Our target is an integrase from Paraburkholderia, or possibly one domain of it.

Target sequence: MATIRNKKGHTSTKSAASTNALDYHSARRDAATSFALLREMLVLTREAEGKTTRAHHYANEIRLVNRAFSGVAGPLDRDAMTAADLRVLTKLQVRDAALIGSGKAYAERKAMLADYAATLRPRLTGDLQ

Starting minibinder: MEEYSEEFLDEFTEIYEELKEELEEVESSSSESEDEDEVSPESLKEGLSAIATFIQEAKWFLQ

Computed backbone of the complex, before any changes:
Amino acid sequence: MATIRNKKGHTSTKSAASTNALDYHSARRDAATSFALLREMLVLTREAEGKTTRAHHYANEIRLVNRAFSGVAGPLDRDAMTAADLRVLTKLQVRDAALIGSGKAYAERKAMLADYAATLRPRLTGDLQ
Amino acid sequence: MEEYSEEFLDEFTEIYEELKEELEEVESSSSESEDEDEVSPESLKEGLSAIATFIQEAKWFLQ
């Protein structure tokens, strides 16, 4: 209570709401920048194999992450997701980048990401508890 | 972290436009094959949706 009051109190008394908005935008930014990492890894790995990378390759990785998150292929409304959900997407995108760099094929990454996602959201998978 | 926002925005805007171009060129949507090289309208639309959010966040950061 006392800590929300400061020198002018005007903008700082709104800091709890501003902190929630900043936390949300931080999660949005991490999801975006982790995908940039994934993209760079995909391009580099494909170039090492003598392959070019096209826009559908990026889209296919997004689909892979979406499937791992929701359990089915299909679009995610990232504008409607919570910061916590976006952090799960970030972890999936970072893990996919690592799997690409480790030379895992798409089908293997699909299975491995699904397994990893289950460990990140135990309440949604609940069948092990 | 803000030092990459304009480059980030430019890169992802280009990807967004490329996804749109590929979507306009796709004539069939019957494939459900989920492999690295698939070209499908469903996947391209998923890509467009996600990339738009990355662009959106970059724009917020630059403001």
């Amino acid at each position: 209570m006392a800590t929300i009051r400061n020198k002018k109190g005007h903008t700082s008394t709104k800091s709890a709401a501003s902190t929630n908005a900043l936390d949300y935008h931080s999660a949005r930014r991490d999801a975006a920048t982790s995908f940039a990492l994934l993209r760079e890894m995909l391009v580099l790995t494909r170039e090492a194999e003598g392959k070019t990378t096209r826009a559908h390759h990026y889209a296919n990785e997004i689909r892979l992450v979406n499937r791992a998150f929701s359990g089915v292929a299909g679009p995610l409304d990232r504008d409607a997701m919570t910061a916590a959900d976006l952090r799960v997407l970030t972890k999936l995108q970072v893990r996919d980048a690592a799997l690409i760099g480790s030379g895992k094929a798409y089908a293997e990454r699909k299975a491995m990401l699904a397994d990893y996602a289950a460990t990140l959201r135990p309440r949604l998978t609940g069948d092990l508890q | 972290m803000e030092e990459y926002s304009e480059e980030f925005l430019d890169e992802f805007t280009e990807i967004y436009e490329e996804l749109k171009e590929e979507l306009e060129e796709v004539e069939s949507s019957s494939s459900e094959s989920e492999d690295e090289d698939e070209v499908s309208p469903e996947s391209l639309k998923e890509g467009l949706s996600a990339i738009a959010t990355f662009i959106q966040e970059a724009k917020w950061f630059l403001q």

Nothing here has been measured: every structure and every effect on binding is a computed prediction.

## Design 1

Ile15Val + Glu34Lys + Glu36Gln probably makes a much worse binder than the template, our best design so far and at present the starting sequence. The variant has no reliable modelled position on the target, so we reason from the old contacts. In the binder's loop, Glu34 forms salt bridges with target Arg67 and Lys110, and Glu36 with target Arg46 and Arg109. Reversing one charge and removing the other plausibly spoils that pairing. Valine also has less reach toward target Arg39 and Tyr58.

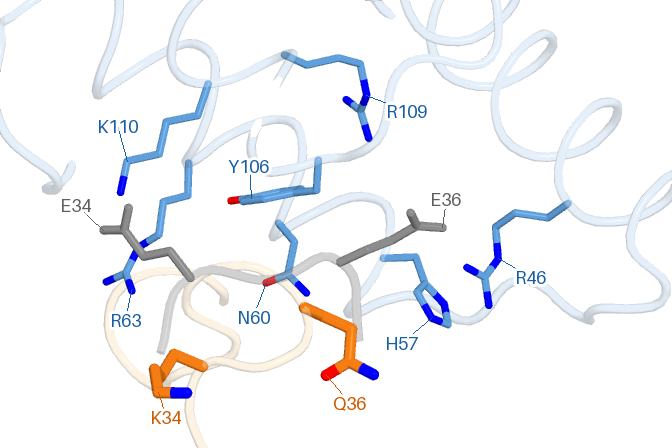
Glu36Gln and Glu34Lys overlaid on the template's pose near target Arg46, Arg109 and Lys110, with old side chains gray, new ones orange and target residues blue. Here and below, any dashes link polar atoms that lie close in one sampled model; the discussion ignores those that don't recur across predictions.

## Design 2

Carrying Asp35Gln + Glu46Lys + Phe54Asn, the binder is probably far weaker than the template, and its placement is uncertain. Binder Glu46 pairs with target Arg63, so lysine may bring repulsion. Binder Phe54 rests against target Ala31, Ala32, Phe35 and Arg78, a largely nonpolar patch that small, polar asparagine would cover poorly. Binder Asp35 bonds to target Asn60 through its backbone, which glutamine could still do.

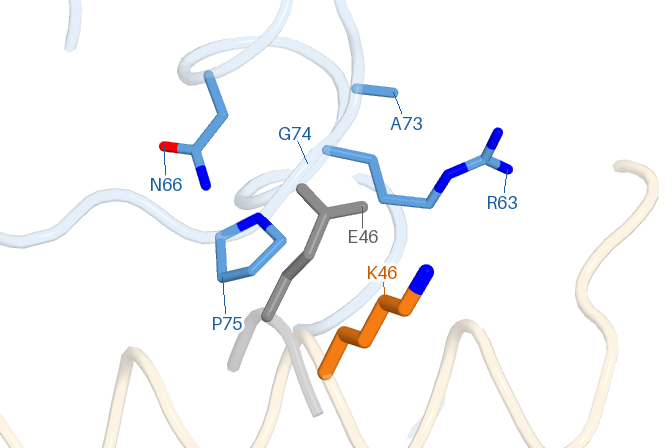
Glu46Lys with target Arg63, Asn66 and Gly74.

## Design 3

For Glu22Asp + Asp37Leu, the predicted effect on binding is strongly unfavorable, and no dependable complex emerges. Binder Glu22 hydrogen-bonds to the backbone of target Ala55 and His56, and to the His56 side chain. Aspartate keeps the charge but may fall short. Leucine cannot replace binder Asp37's salt bridge to target Arg46 or its hydrogen bond to His57.

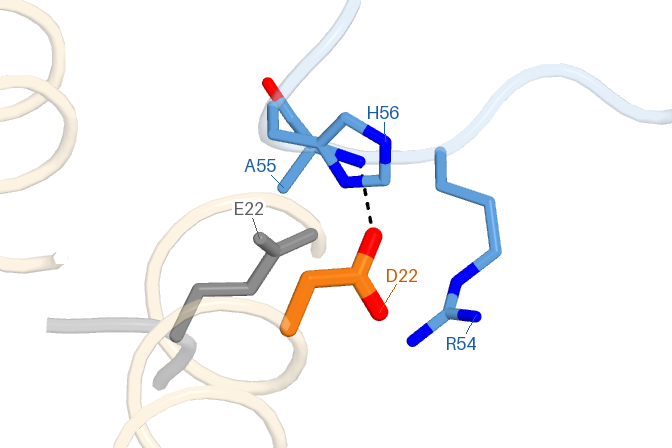
Glu22Asp with target Arg54, Ala55 and His56.

## Design 4

Glu36Val + Glu42Leu + Phe54Leu gives a large predicted loss of affinity. Without a trustworthy pose, we can only infer why. Valine removes the binder's charge beside target Arg46 and Arg109, and leucine offers less surface than the old ring to target Phe35. Binder Glu42 only grazes target Arg63, so it has less to lose.

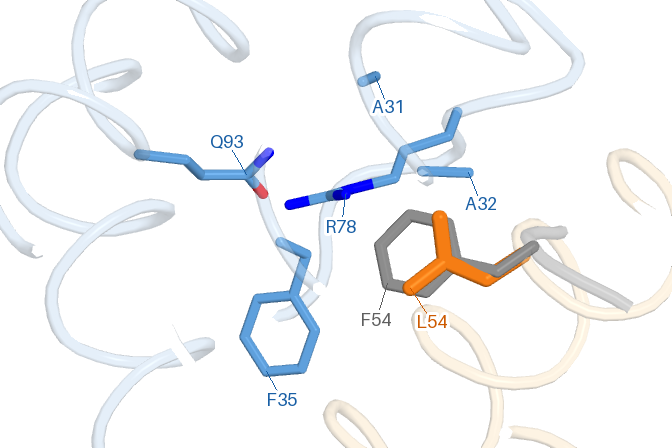
Phe54Leu overlaid on the template's pose, with target Ala32, Phe35 and Arg78.

## Design 5

With Asp35Pro + Glu36His, predicted affinity is much lower than the template's, and the binder finds no convincing position. Both original residues hydrogen-bond through their backbones to target Asn60. Proline restricts the backbone and lacks an amide hydrogen, which may distort the loop. Histidine, mostly uncharged, is a poor substitute for an acid facing the target's arginines.

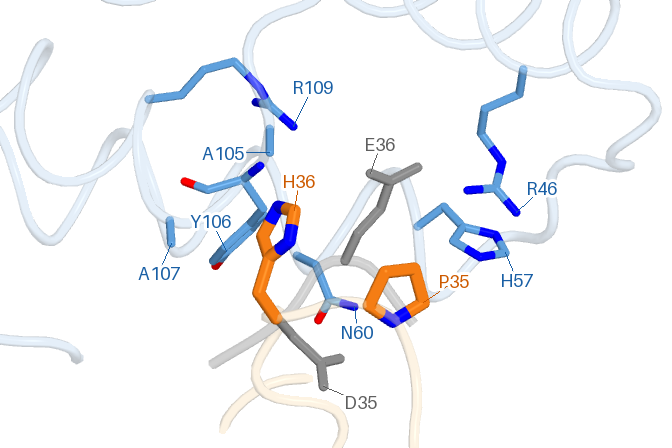
Glu36His and Asp35Pro overlaid on the template's pose, with target Arg46, Asn60 and Arg109.

## Design 6

Against this target, Glu36Met + Glu57Trp is predicted to be highly unfavorable. Methionine has roughly glutamate's reach but cannot form its salt bridges. Near the end of the binder's second helix, Glu57 hydrogen-bonds to target His25 and lies against Arg28, where tryptophan may be too bulky. The modelled complex is too uncertain to tell us which matters more.

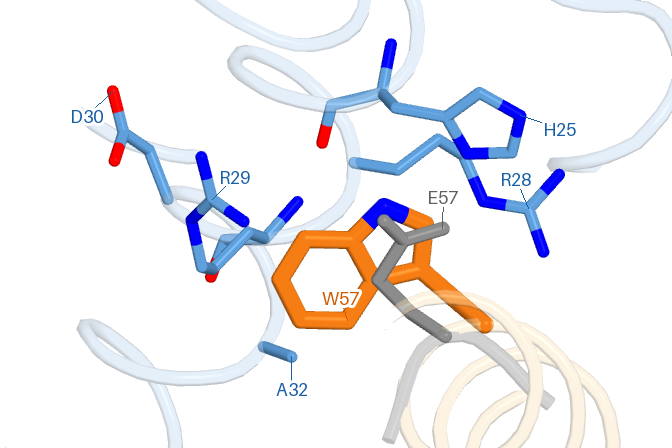
Glu57Trp overlaid on the template's pose, with target His25, Arg28 and Arg29.

## Design 7

Glu22Phe + Glu36Leu + Gly47Asp is probably a far worse binder, with no clear docking position. Nonpolar side chains replace the acids that face target His56 and Arg46. Binder Gly47 sits just within reach of target Ala59 and Ile62, so aspartate may force a charge into a tight, nonpolar space.

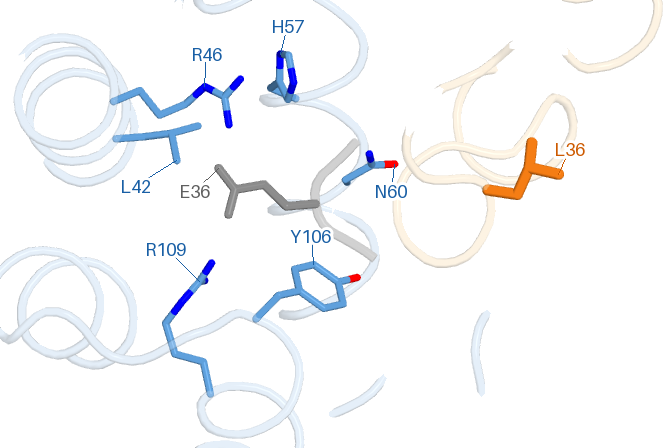
Glu36Leu overlaid on the template's pose, with target Arg46, Tyr106 and Arg109.

## Design 8

Carrying Glu38Ile + Phe54Trp, the binder probably holds on about as well as the template, which we keep. Binder Ile38 retains the backbone hydrogen bond to target Asn60. Binder Trp54 covers the same target residues as phenylalanine: Ala31, Ala32, Phe35 and Arg78. That patch appears to accept a larger ring. Binder Gln56 loses its hydrogen bond to target Arg28, with no evident net cost.

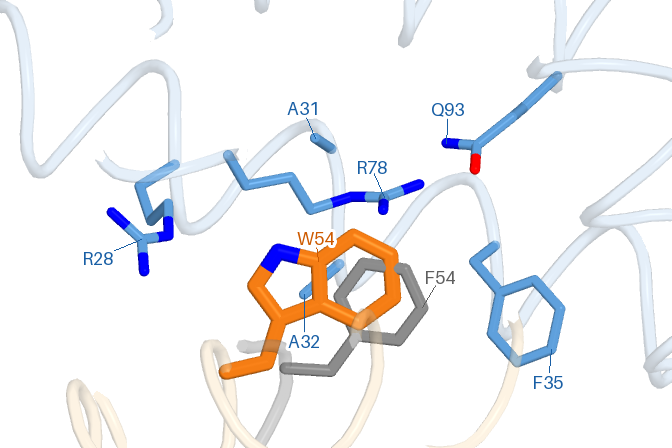
Phe54Trp with target Ala31, Ala32, Phe35 and Arg78.

## Design 9

For Glu18Phe + Leu44Gln + Glu57Lys, the prediction for binding is strongly unfavorable, and the pose is unresolved. Lysine would bring a positive charge toward target His25 and Arg28. Glutamine makes binder Leu44's contact with target His56 more polar. Binder Glu18 only brushes target Ala55, so its old contact says little about a ring there.

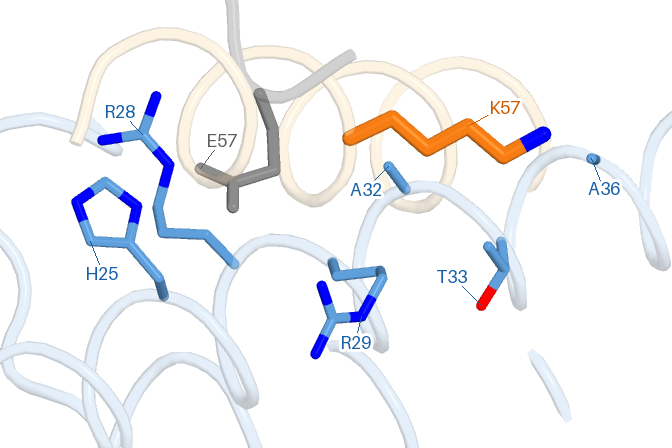
Glu57Lys overlaid on the template's pose, with target His25, Arg28 and Arg29.

## Design 10

Phe8Leu + Glu46Ala leaves predicted affinity about level, and the template stays. Binder Leu8 only skims target Thr33 and Ala36, where phenylalanine sits snugly. Binder Ala46 still touches target Pro75, but gives up the salt bridge to Arg63 and the hydrogen bonds to Asn66 and the Gly74 backbone. Binder Asp35 gains a backbone hydrogen bond to target Arg63, perhaps compensating. Notice that a well-connected residue can be dispensable.

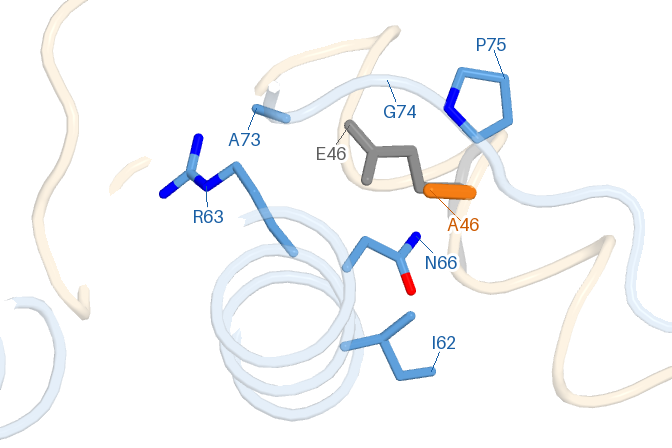
Glu46Ala with target Arg63, Asn66, Gly74 and Pro75.

## Design 11

The Ile15Leu + Glu22Ile + Gln56Leu variant is expected to bind much more weakly, and cannot be placed reliably. Isoleucine cannot make binder Glu22's hydrogen bonds to target Ala55 and His56. Leucine at 15 changes the shape presented to target Arg39 and Tyr58. Binder Gln56's bond to target Arg28 seems a less likely cause, since design 8 does without it.

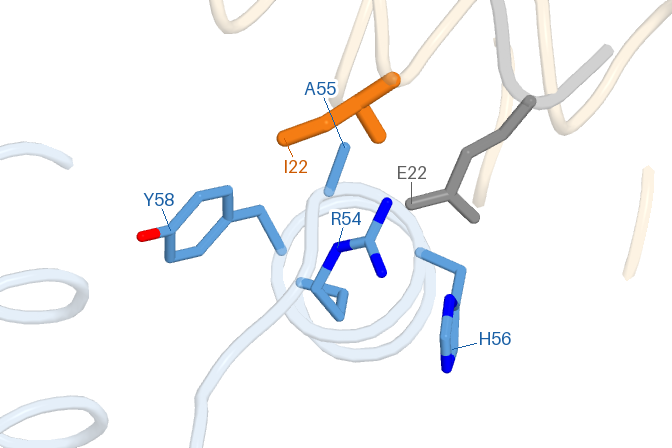
Glu22Ile overlaid on the template's pose, with target Ala55 and His56.

## Design 12

Leu19Trp + Glu57Gln looks highly unfavorable in the prediction, with no settled arrangement of the chains. Binder Leu19, in the first helix, rests on target Ala55, and tryptophan may crowd that spot. Glutamine at 57 can still hydrogen-bond but loses the negative charge beside target Arg28. Either edit could be responsible.

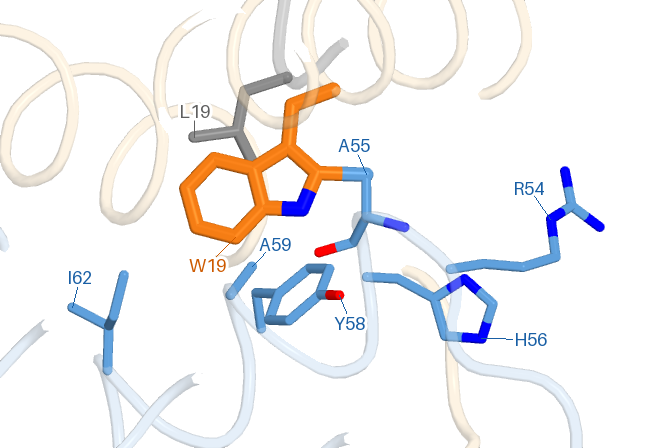
Leu19Trp with target Ala55, Tyr58 and Ala59.

## Design 13

Glu36Leu + Glu46Met is probably a much worse binder, and its pose is doubtful. Because alanine is tolerated at binder position 46, losing that acid is an incomplete explanation. Suspicion falls on binder Glu36, which bridges target Arg46 and Arg109 and leans on Tyr106, although methionine's bulk could also contribute.

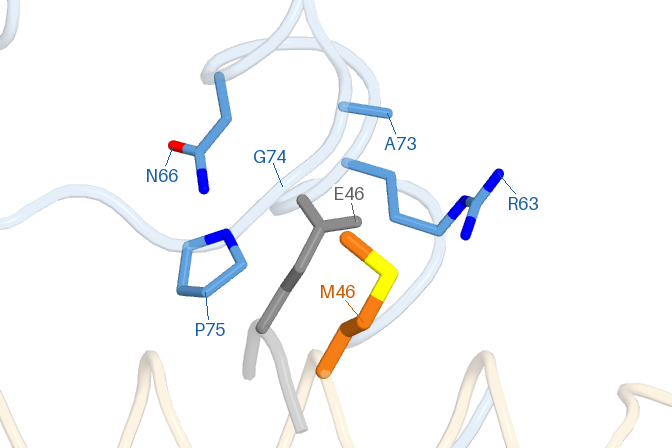
Glu46Met with target Arg63, Asn66 and Pro75.

## Design 14

Carrying Tyr4Leu + Glu42Ser, the binder is probably stronger than the template, and we carry both edits forward. Binder Ser42 hydrogen-bonds to target Arg63, which glutamate only grazes, so a short hydroxyl may fit better here. Binder position 4 has no lasting target contact before or after, leaving its role unexplained. Elsewhere, binder Glu22 settles against target Arg54, while binder Ser43 loses its bond to the target's Ala59 backbone and binder Phe54 leaves target Ala31.

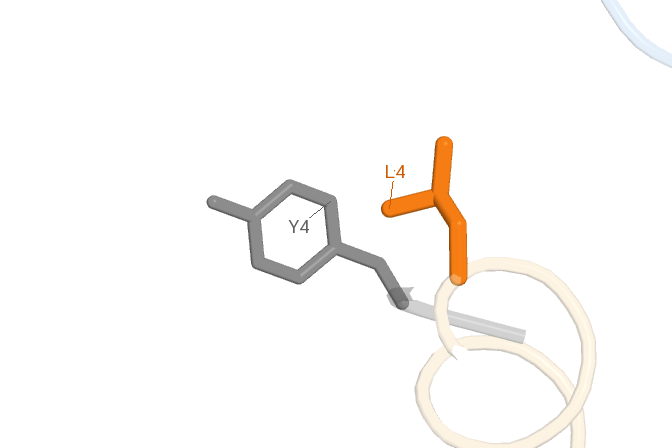
Tyr4Leu, with no target residue close enough to draw.

## Design 15

For Glu25Arg + Glu38Ile + Ile51Gly, the predicted effect on binding is strongly unfavorable, with no credible pose. In the new template, binder Glu25 pairs with target Arg54, which arginine would repel. Glycine removes binder Ile51's contact with target Phe35 and Ile62 and may loosen the helix. Glu38Ile is tolerated in design 8, though it now costs a salt bridge to target Arg63.

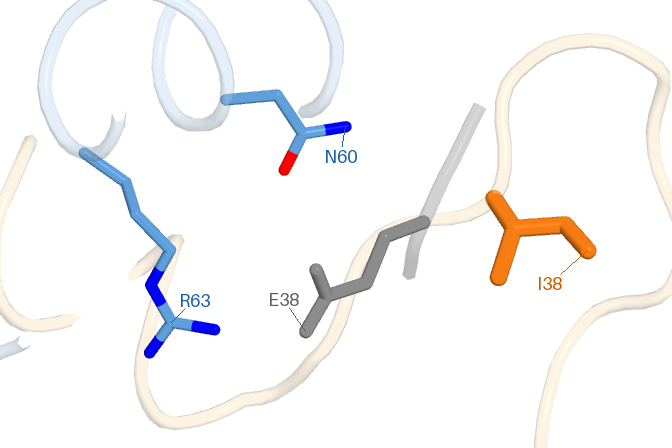
Glu38Ile overlaid on the template's pose, with target Asn60 and Arg63.

## Design 16

Met1Gln + Asp35Gly + Ser43Ala gives a predicted gain in affinity and becomes the template. Binder Ala43 trades serine's hydrogen bond to target Asn60 for contact with Arg63, and alanine generally favors helices. Binder Gly35 keeps the backbone bond to target Asn60 and may let the loop turn more easily. Binder Gln1 has less contact with target Arg29 than methionine does, and binder Glu38 loses its salt bridge to target Arg63. The contacts alone do not explain the gain, and no edit can claim it individually.

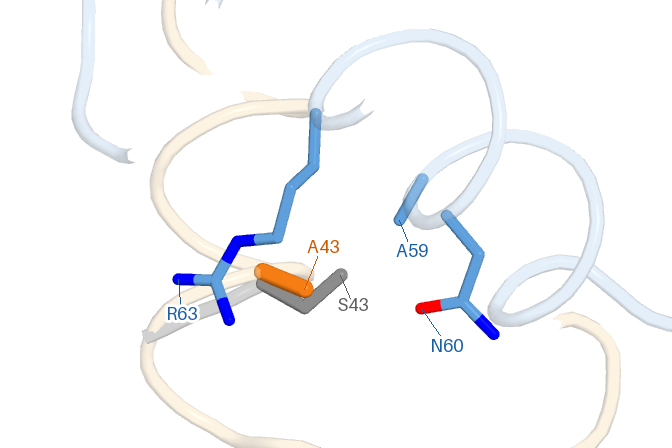
Ser43Ala with target Ala59, Asn60 and Arg63.

## Design 17

With Glu38Val + Ile51Met + Phe54Tyr, predicted affinity falls far below the template's, and the placement becomes unreliable. Binder Glu38 now contributes through its backbone, which valine could preserve. Methionine reshapes the contact with target Phe35 and Ile62. Since tryptophan is tolerated at binder position 54, size alone is an unlikely objection to tyrosine, but its hydroxyl may sit poorly near target Ala32 and Phe35.

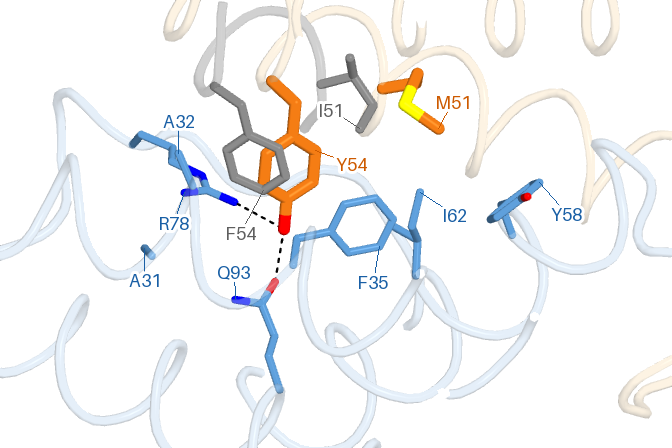
Phe54Tyr and Ile51Met with target Ala32, Phe35 and Ile62.

## Design 18

Leu19Asp + Ser42Thr is predicted to be highly unfavorable for binding, and yields no firm pose. Aspartate puts a charge where binder Leu19 makes a nonpolar contact with target Ala55. Threonine keeps the hydroxyl that binder Ser42 offers target Arg63, but its extra methyl may disturb the geometry. The first is the more drastic change, though we cannot separate them.

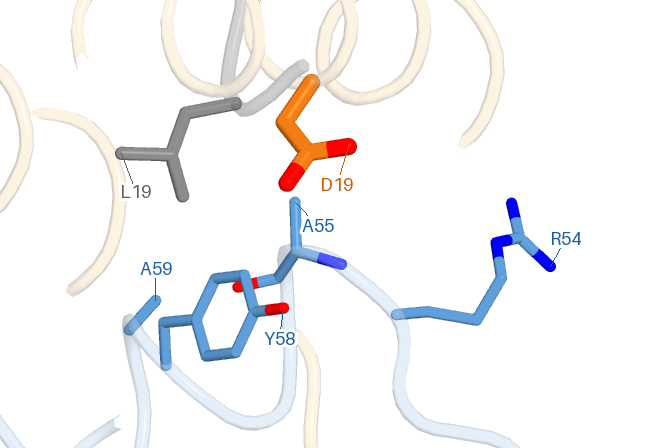
Leu19Asp overlaid on the template's pose, with target Ala55, Tyr58 and Ala59.

## Design 19

Glu34Tyr + Ala43Asp + Phe54Gly is probably a far worse binder, with no dependable position on the target. Tyrosine forfeits binder Glu34's salt bridges to target Arg67 and Lys110. Glycine removes the ring covering target Ala32 and Phe35. Aspartate at 43 might pair with target Arg63, but it is larger than alanine and less suited to a helix.

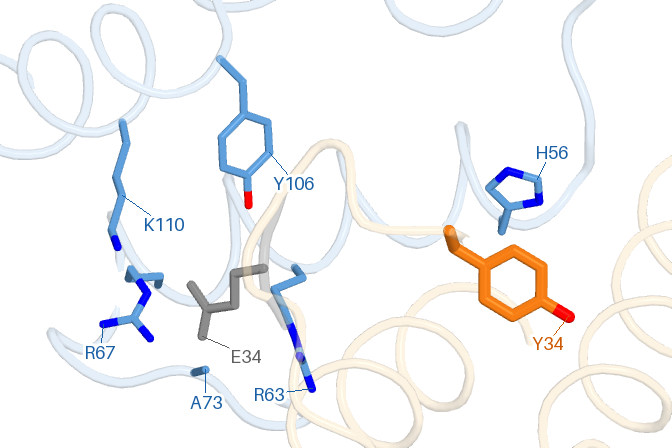
Glu34Tyr overlaid on the template's pose, with target Arg63, Arg67 and Lys110.

## What this target wants

The best predicted binder is design 16, which differs from the start by Met1Gln + Tyr4Leu + Asp35Gly + Glu42Ser + Ser43Ala and has a confidently modelled interface.

Final sequence: QEELSEEFLDEFTEIYEELKEELEEVESSSSESEGEDEVSPSALKEGLSAIATFIQEAKWFLQ

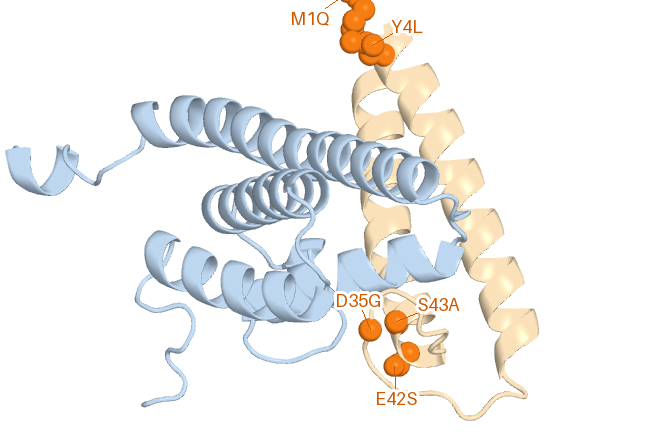
The whole final complex, with the target pale blue, the binder pale orange and side chains that differ from the start as orange spheres.

The predictions favor acids facing this target's basic surface. In the binder's loop, that means Glu34 for target Arg67 and Lys110, Glu36 for Arg46 and Arg109, and Asp37 for Arg46 and His57. On the binder's helices, it means Glu22 and Glu25 around target Arg54 to His56, and Glu57 at target His25 and Arg28. Every design replacing one of these fares much worse, although always with other edits present. Binder Glu11 also pairs with target Arg39, but is untested.

The predictions also favor well-fitted nonpolar side chains on the binder: Ile15 against target Arg39 and Tyr58, Leu19 against Ala55, Ile51 against Phe35 and Ile62, and phenylalanine or tryptophan at 54 against Ala32 and Phe35. Around target Asn60 and Arg63, they favor small binder residues, namely Gly35, Ser42 and Ala43, with the loop backbone bonding to Asn60. Binder positions 8, 38 and 46 show some latitude.

What the predictions suggest avoiding is positive charge opposite the target's arginines and lysine, loss of the loop's salt bridges, proline at binder position 35, and polar residues or glycine in place of the nonpolar contacts.